The starting design was an 87-residue minibinder whose two helices lay against a YokE-like PH domain-containing protein from Bacillota.

Target sequence: MTYEELRRLAKQTNWEKSRLLFILLKKVMELLREDDFKNSYVRHLFNDENNELELYILSTKNKLFAARYLYNAKTSQITVYDLTAVEKTELTESAEGDKVLTVTFTDGAVIRLNSRENYDNEHKNFLIDFTRDLIDLA

Starting binder sequence: MSEEEIEEAVSNVLAYAYLTRRIEIAVARIKVLGKAIKAVAESGEGSEEREAALERLIRQYEESVKGLKSFEKSLREVEESMRRLAA

Predicted complex (target, then binder):
């Protein structure tokens, strides 16, 4: 998602997931200039069984912001990864046709995003678009 | 209407359009998966491959239903925002 798409999605006053996305976006944008925002991916958006909402944002300054909201703890966390430290990027397909992005960093950190986690088949397209921009930045 | 109310109104309309499209796609996908499950279940050859295919299709069906329920819940919440703004 572009910054404008994500910002508009995060503006709903009564939609709980929108409010949580706003909290995460606001915290990331304290650390990231709007002009440096390249792309985003939301994890678990339509998975009501999950305890977390996660927002991934790519920066043109070669950073990956991973913002998590923990429903039960009512806390949020931002982790910043250096895309220049990516050792390997893998985009694989499950037997069901879901897309899985795996990013391995030189320090051994691993990020794994599976499009199935959103319970929305269209999320594989968002993940492919996100992966394309990640590869260009890595 | 204030600038903030205009922005919220635009956001409500866009979210409504987004969620209604997700619902349409999910309903269509559920119908296709239901037909595929029936066709595979009624095929004449019971095998480990057939059972694995059924399990994958049923999982996809169930996940699509969970997504549809989440879209519908989200749409009701957006509709509430629209009602509050119209008052």
């Amino acid at each position: 998602m572009t910054y404008e798409e994500l910002r508009r999605l995060a503006k709903q006053t009564n939609w709980e997931k929108s409010r949580l996305l706003f909290i995460l976006l606001k915290k990331v944008m304290e650390l990231l200039r709007e002009d440096d925002f390249k792309n985003s991916y939301v994890r678990h958006l339509f998975n009501d069984e999950n305890n977390e909402l996660e927002l991934y944002i790519l920066s043109t300054k070669n950073k990956l912001f991973a913002a998590r909201y923990l429903y039960n703890a009512k806390t949020s966390q931002i982790t910043v990864y250096d895309l220049t430290a990516v050792e390997k990027t893998e985009l694989t397909e499950s037997a069901e046709g879901d897309k899985v992005l795996t990013v391995t960093f030189t320090d051994g950190a691993v990020i794994r995003l599976n499009s199935r986690e959103n319970y929305d088949n269209e999320h594989k397209n968002f993940l492919i678009d996100f992966t394309r921009d990640l590869i260009d930045l890595a | 209407m204030s600038e903030e109310e205009i922005e919220e109104a635009v956001s409500n309309v866009l979210a409504y359009a987004y969620l209604t499209r997700r619902i349409e796609i999910a309903v269509a996908r559920i119908k296709v998966l239901g037909k595929a499950i029936k066709a595979v279940a009624e095929s004449g050859e019971g095998s480990e491959e057939r059972e694995a295919a059924l399990e994958r299709l049923i999982r996809q069906y169930e996940e699509s239903v969970k997504g549809l329920k989440s879209f519908e819940k989200s749409l009701r919440e957006v509709e509430e925002s629209m009602r509050r703004l119209a008052a």

Both helices touched the target's W15 and F46. Helix 1 also reached the target's K11, Q12 and E122, while helix 2 ran past its E96, R116, Y119, D48 and E49. All structures and effects on binding described here were computed, and none was measured.

## Round 1: E8D+E63N+K66Q

The binder's E8 hydrogen-bonded to the target's T13. Its E63 and K66 formed salt bridges with the target's R116 and E49, respectively, and both leaned on Y119. Relative to the starting design, E8D+E63N+K66Q was predicted to strongly disfavor complex formation.

The pose shifted, D8 made no lasting contact, and N63 and Q66 touched only the target's Y119. The lost polar links may have mattered, but this round could not apportion the blame.

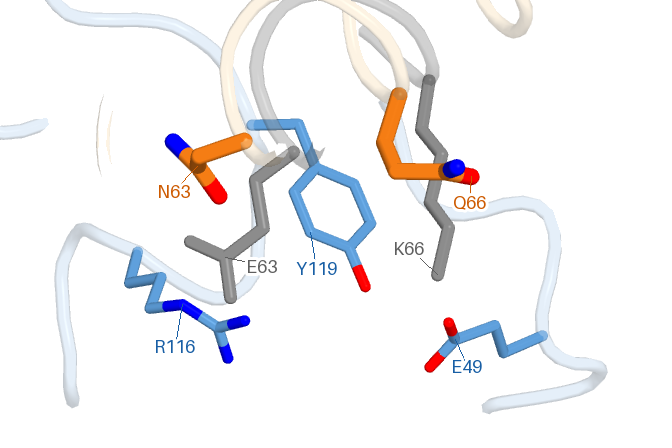
E63N and K66Q near the target's E49, R116 and Y119, with old side chains gray, new ones orange and target residues blue. The close-ups each come from a single predicted structure, whose polar contacts are dashed; a bond that most other predictions lack is treated as absent in the text.

## Round 2: E7M+Q60T+S74P

The binder's E7 paired with the target's K11, Q60 rested against its E96, and S74 touched and hydrogen-bonded to its W15. Together, the three substitutions sharply decreased the binder's predicted affinity.

The complex could not be modelled with confidence, so no new contacts could be read. Proline lacks the backbone NH that a helix needs, making P74 a plausible but unproven culprit.

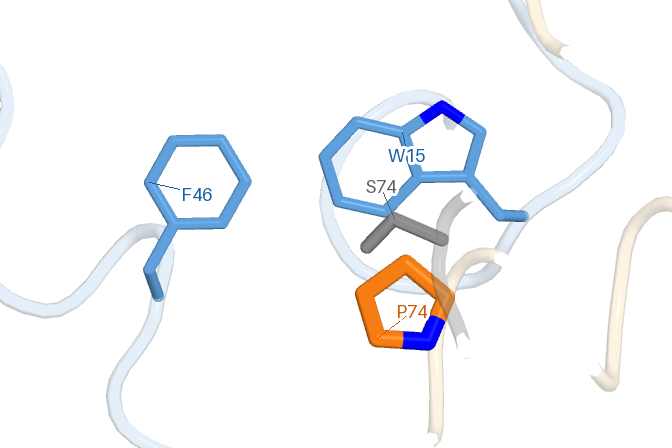
S74P beside the target's W15 and F46.

## Round 3: E63N

Here the binder's E63, which bridged to the target's R116 and touched Y119, was changed alone. According to the prediction, E63N made the binder about as good at holding the target as before.

N63 still lay against both residues without the salt bridge, so that charge pair appeared dispensable. The loss in round 1 therefore probably involved E8D, K66Q or the combination. The starting design was retained.

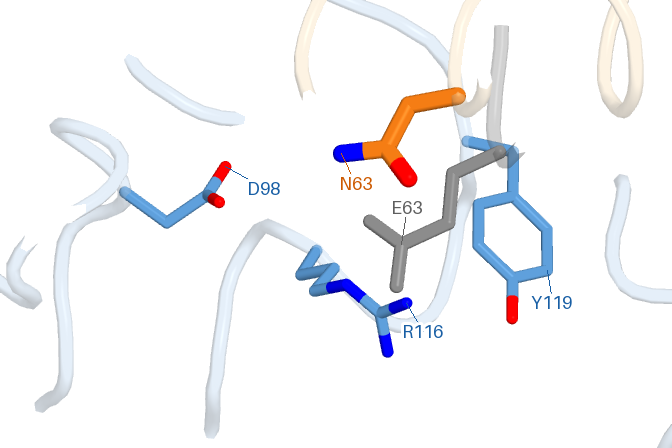
E63N with the target's D98, R116 and Y119.

## Round 4: F71K

The binder's F71, on helix 2, sat against the target's F46 and D120. Once F71K was introduced, the modelled interaction strengthened.

K71 kept both contacts and added a salt bridge to the target's D120. Lysine probably suited this mixed site because its hydrocarbon stem could cover an aromatic ring while its charged tip met the acid. F71K was carried forward, giving a new best design so far.

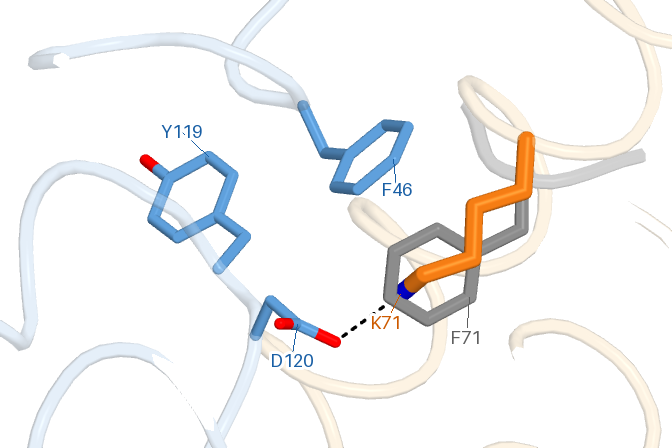
F71K among the target's F46, Y119 and D120.

## Round 5: E77Q

The binder's E77 touched the target's W15 and hydrogen-bonded to the backbone of E16. With E77Q in place, the target was predicted to be engaged about as well as by the best design so far.

Q77 preserved both contacts. An amide can accept a hydrogen bond much as a carboxylate does, so the charge seemed unnecessary. The substitution was not kept.

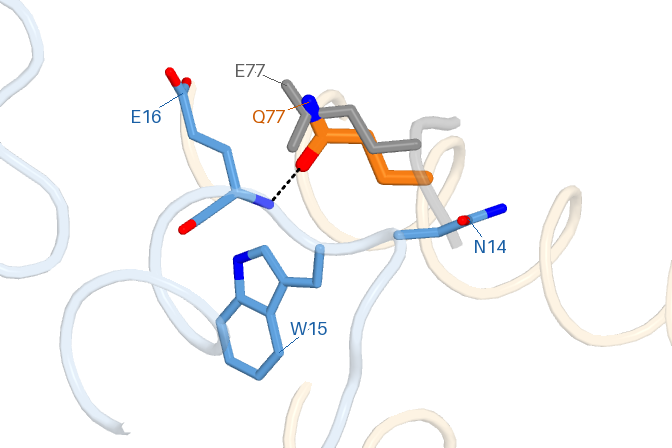
E77Q alongside the target's N14, W15 and E16.

## Round 6: L19F

The binder's L19, on helix 1, nestled against the target's W15 and F46. Against the target, the L19F form performed far worse in the prediction than the best design so far.

F19 reached both rings, but the binder's A15 and E77 lost contact with the target's W15, and E77 lost its backbone hydrogen bond. The site probably depended on leucine's shape, with the larger ring disturbing the fit around it.

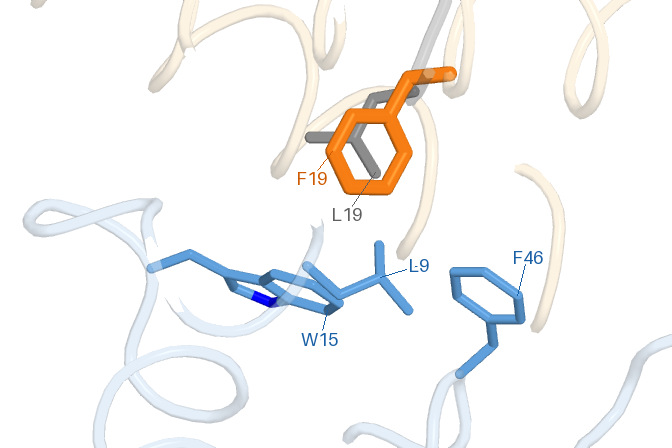
L19F with the target's L9, W15 and F46.

## Round 7: A15G+R22Y+R56K

The binder's A15 touched the target's W15, R22 now bridged to its D120 and lay against E122, and R56 met its E96. Relative to the best design so far, this set seemed to strongly disfavor complex formation in the model.

G15 lost its contact, Y22 kept only the target's E122, and K56 touched A95 and E96. Losing the salt bridge or loosening the helix with glycine could each have contributed.

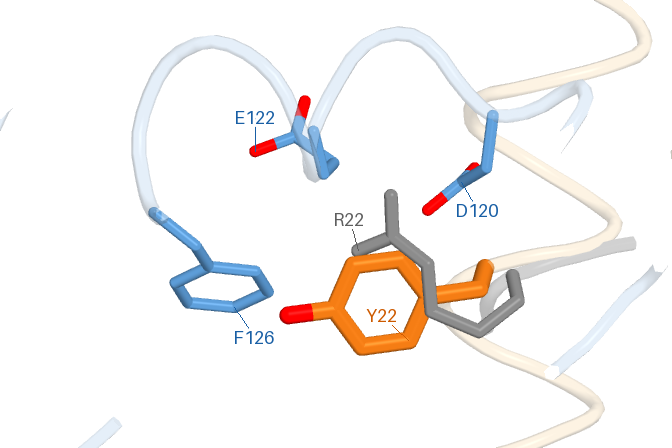
R22Y near the target's D120, E122 and F126.

## Round 8: K73P

The binder's K73, on helix 2, only grazed the target's D48. Within the binder, the K73P change greatly decreased its predicted affinity for the target.

P73 had no stable contact, and the binder's A15 and S81 came away from the target's W15 and N14. Since the lysine had offered so little directly, the likelier cause was proline straining the helix that presented the neighboring side chains.

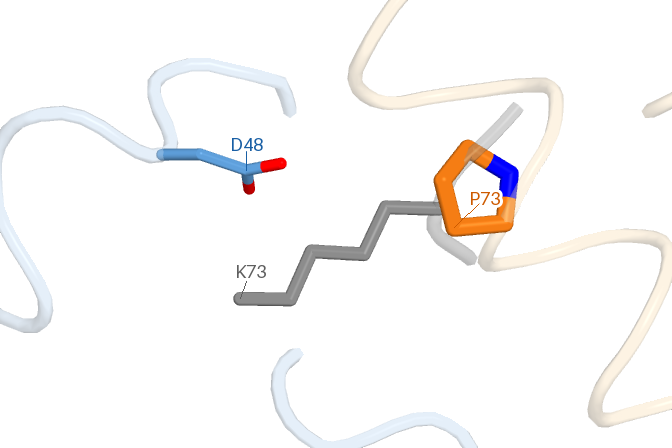
K73P and the target's D48.

## Round 9: K66Y

The binder's K66 lay across the target's E49 and Y119, forming a salt bridge with E49. According to the prediction, K66Y made the binder worse at holding the target.

Y66 still touched both and hydrogen-bonded to the backbone of the target's D48 and E49. Those bonds apparently did not replace what lysine supplied, perhaps a flexible positive charge beside an acidic loop.

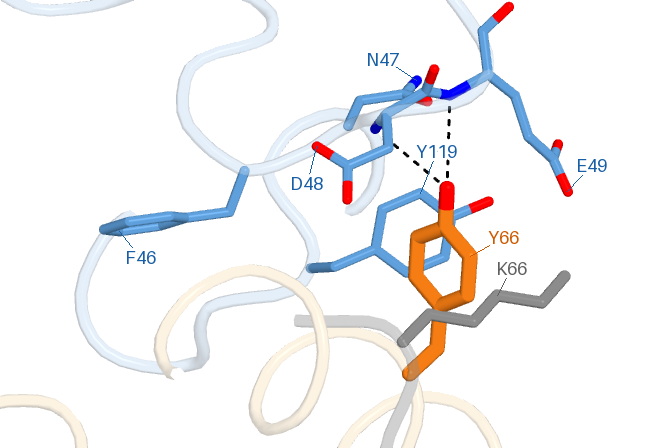
K66Y beside the target's F46, N47, D48, E49 and Y119.

## Round 10: R59N+K66R+S70I

The binder's R59 bridged to the target's E96 and lay near R116, while K66 bridged to E49. Its S70 touched the target's F46 and hydrogen-bonded to K17 and D48. Once all three substitutions were introduced, the computed interaction weakened.

N59 scarcely reached the target's E96, and I70 touched F46, D48 and Y119 without hydrogen bonds. R66 bridged to both D48 and E49, so losses at the other two positions may have dominated, although no substitution was isolated.

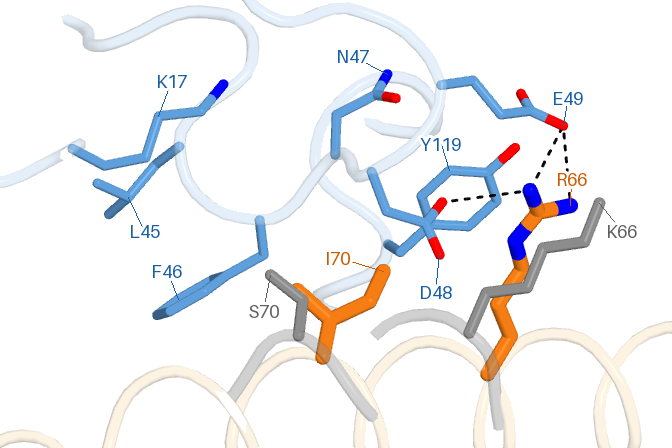
S70I and K66R with the target's K17, L45 through E49, and Y119.

## Round 11: R22G+E63Q+V78L

The binder's R22 and E63 formed salt bridges with the target's D120 and R116, and V78 rested on its W15. With these substitutions in place, the target was predicted to be engaged worse than by the best design so far.

The binder adopted a different pose, in which G22 merely brushed the target's F46, Q63 its D48, E49 and N51, and L78 its Q12. Because asparagine had been tolerated at binder position 63, R22G and V78L were the likelier causes.

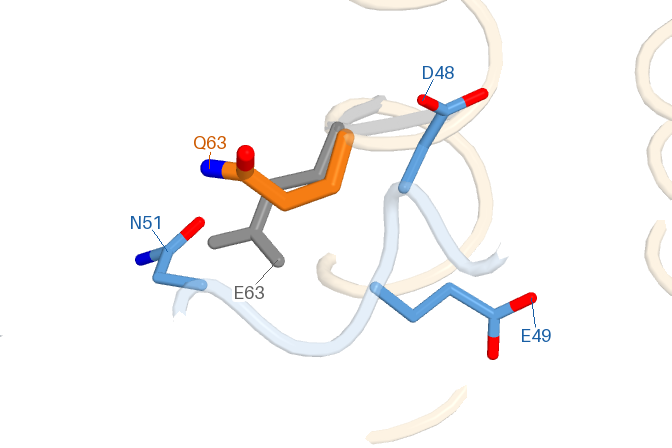
E63Q near the target's D48, E49 and N51, with the old binder laid onto the new pose.

## Round 12: K35Y+Q60E+S74K

The binder's K35 had no regular target partner, Q60 only skimmed the target's E96, and S74 hydrogen-bonded to its W15. Against the target, this form was predicted to perform far worse than the best design so far.

Y35 and E60 changed little in their contacts. K74 touched the target's W15 and F46 and bridged to D48, but the hydrogen bond vanished and the binder's L19 lost both rings. The long lysine may have crowded this patch, though it was not tested alone.

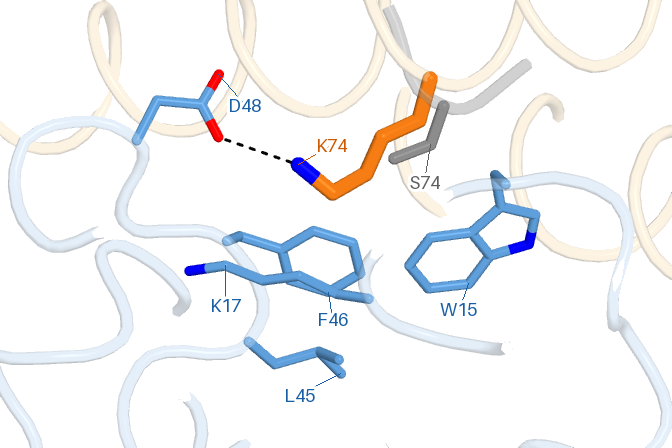
S74K among the target's W15, K17, L45, F46 and D48.

## Round 13: S47G

The binder's S47 sat in the loop between its helices, without a persistent target contact. Relative to the best design so far, S47G seemed to leave predicted complex formation essentially unaffected.

G47 likewise stayed clear of the target, and loops generally accommodate glycine well. It was not carried forward.

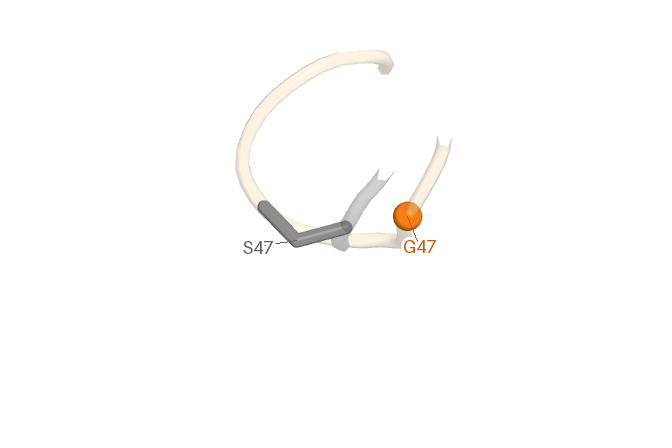
S47G, with no target residue close enough to be drawn.

## Round 14: L19I+R22Y+E63K

The binder's L19 touched the target's W15 and F46, while R22 and E63 bridged to its D120 and R116. The combined change greatly decreased the binder's computed affinity.

I19 no longer reached the target's F46, Y22 touched D120 and E122 without a salt bridge, and K63 placed a positive charge against R116. Each was a plausible liability, and their effects could not be separated.

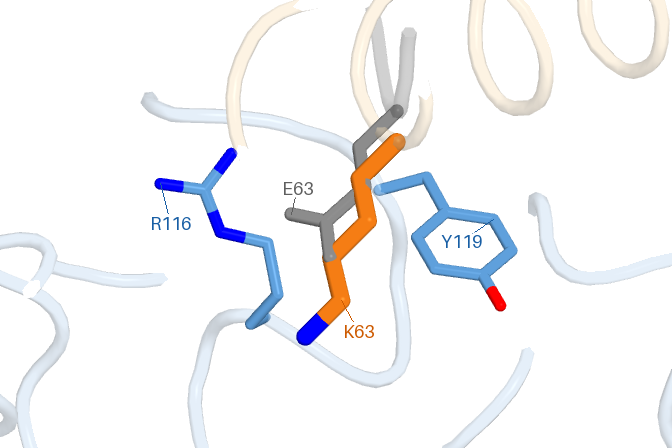
E63K next to the target's R116 and Y119.

## Round 15: G67S

The binder's G67, on helix 2, made only glancing contact with the target's F46 and Y119. According to the prediction, G67S made the binder much worse at holding the target.

S67 pressed against the target's Y119 and hydrogen-bonded to its backbone, so the contacts did not explain the loss. Possibly the helix passed too close here to carry even a small side chain comfortably.

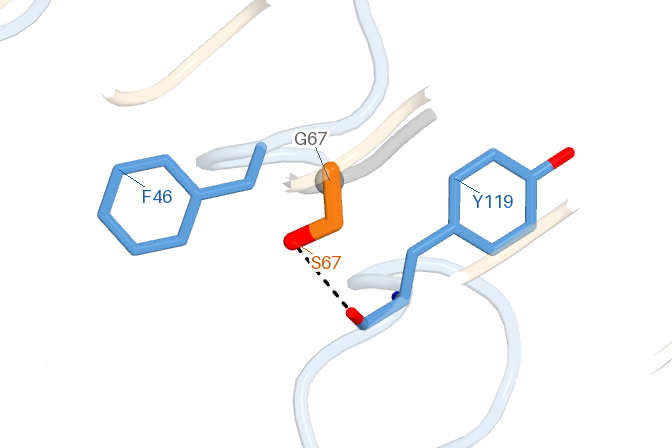
G67S beside the target's F46 and Y119.

## Round 16: I6K+R22K+E63D

The binder's I6 had no consistent target contact. Its R22 bridged to the target's D120 and touched E122, and E63 bridged to R116 and touched Y119. Once I6K+R22K+E63D was introduced, the predicted interaction strengthened.

K22 bridged to both D120 and E122 on the target and touched F46, while the binder's R21 also gained a bridge to E122. D63 kept the glutamate's contacts, despite nearing the target's like-charged D98, and K6 stayed off the interface. Better charge pairing was a plausible reason, but no substitution could be credited alone. All three joined F71K in the best design so far.

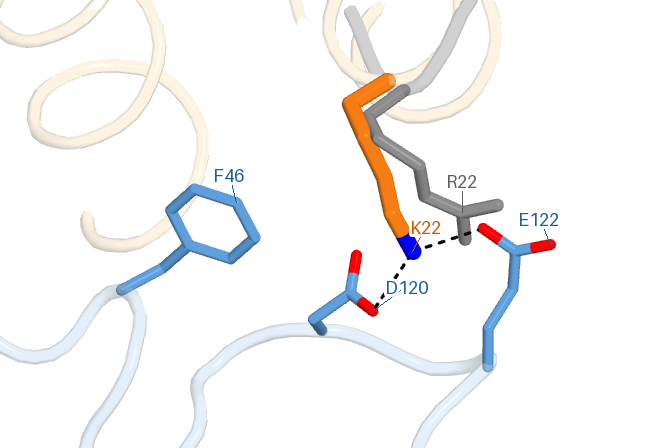
R22K with the target's F46, D120 and E122.

## Round 17: Q60R

The binder's Q60 now touched the target's E96 and hydrogen-bonded to its backbone. With Q60R in place, the modelled binder engaged the target about as well as the best design so far.

R60 kept the contact but lost the hydrogen bond and formed no salt bridge, suggesting that merely placing a positive charge near this acid offered little. It was not kept.

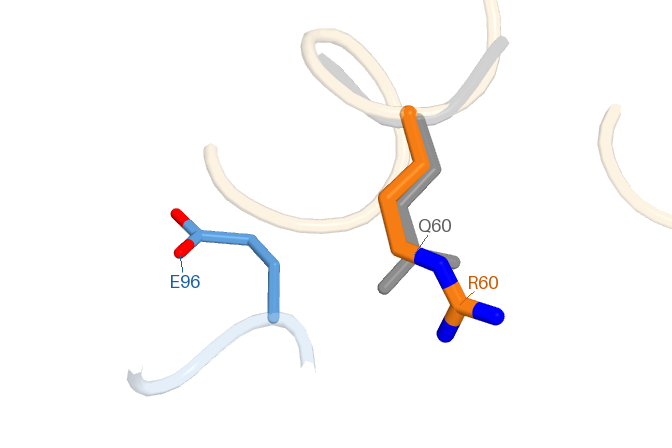
Q60R against the target's E96.

## Round 18: R21M

The binder's R21, on helix 1, formed a salt bridge with the target's E122. In the prediction, the R21M form performed on a par with the best design so far.

M21 made no sustained target contact. The bridge was perhaps redundant because the binder's K22 already paired with the same acid. R21 was retained.

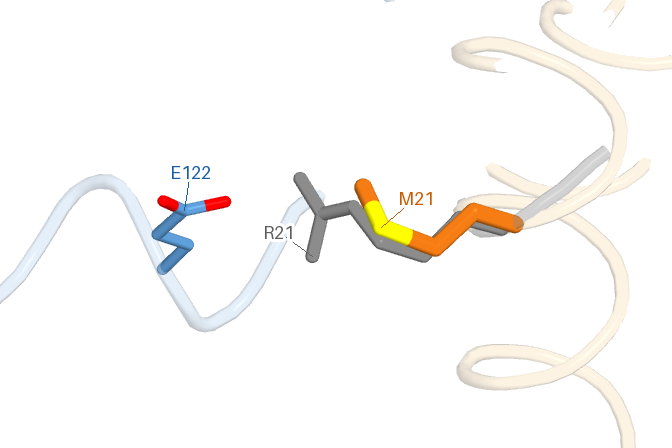
R21M and the target's E122.

## Round 19: S81A

The binder's S81, near the end of helix 2, rested against the target's N14. Relative to the best design so far, S81A was predicted to leave complex formation about the same.

A81 kept that contact, so the hydroxyl seemed unimportant. The substitution was not adopted.

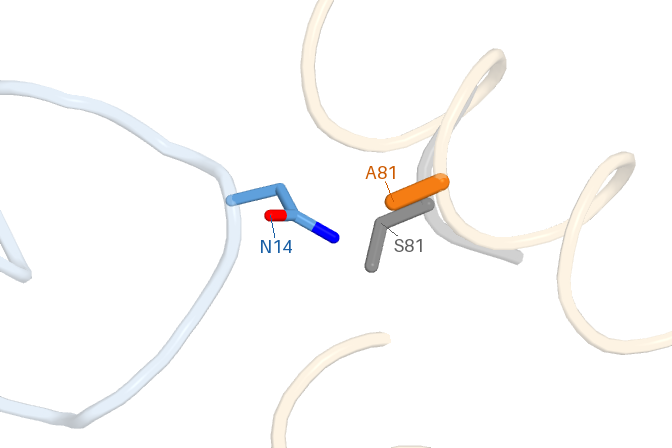
S81A beside the target's N14.

## What the predictions favor

The best design overall came from round 16 and carried I6K+R22K+E63D+F71K. Its interface was modelled with confidence, and it was predicted to bind far better than the starting design.

Final binder sequence: MSEEEKEEAVSNVLAYAYLTRKIEIAVARIKVLGKAIKAVAESGEGSEEREAALERLIRQYEDSVKGLKSKEKSLREVEESMRRLAA

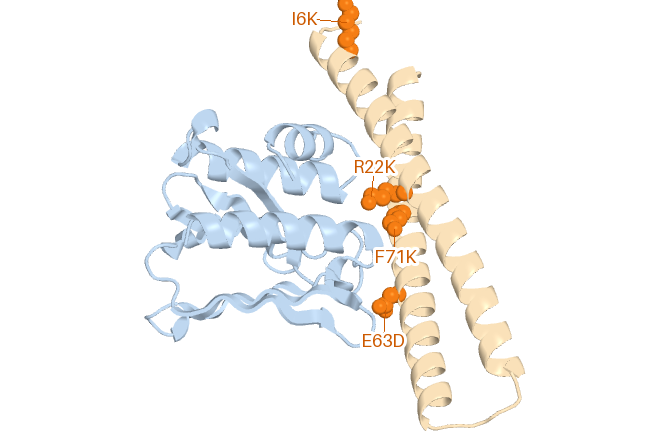
The final complex, with the target pale blue, the binder pale orange and side chains that differ from the start as orange spheres.

The predictions favored a close fit around the target's W15 and F46. Leucine at binder position 19 touched both rings, supported by the binder's A15, V78 and the small, hydrogen-bonding S70 and S74. Glycine at binder position 67 appeared to leave necessary room beside the target's Y119.

Around that patch, they favored positive side chains facing the target's acids. The clearest case was lysine at binder position 71 against the target's D120. The best design also placed K22 at the target's D120 and E122, K66 at its E49 and R59 at its E96, although the evidence for K22 and R59 came from combined substitutions. Binder position 63 accepted an acid or asparagine opposite the target's R116, and positions 21, 47, 60, 77 and 81 each tolerated the one substitution tested alone there.

The predictions disfavored proline within helix 2, phenylalanine at binder position 19, tyrosine at 66 and even serine at 67. An added hydrogen bond or salt bridge was no guarantee of improvement, and the favored designs gained charge pairs while preserving the fit around the target's aromatic rings.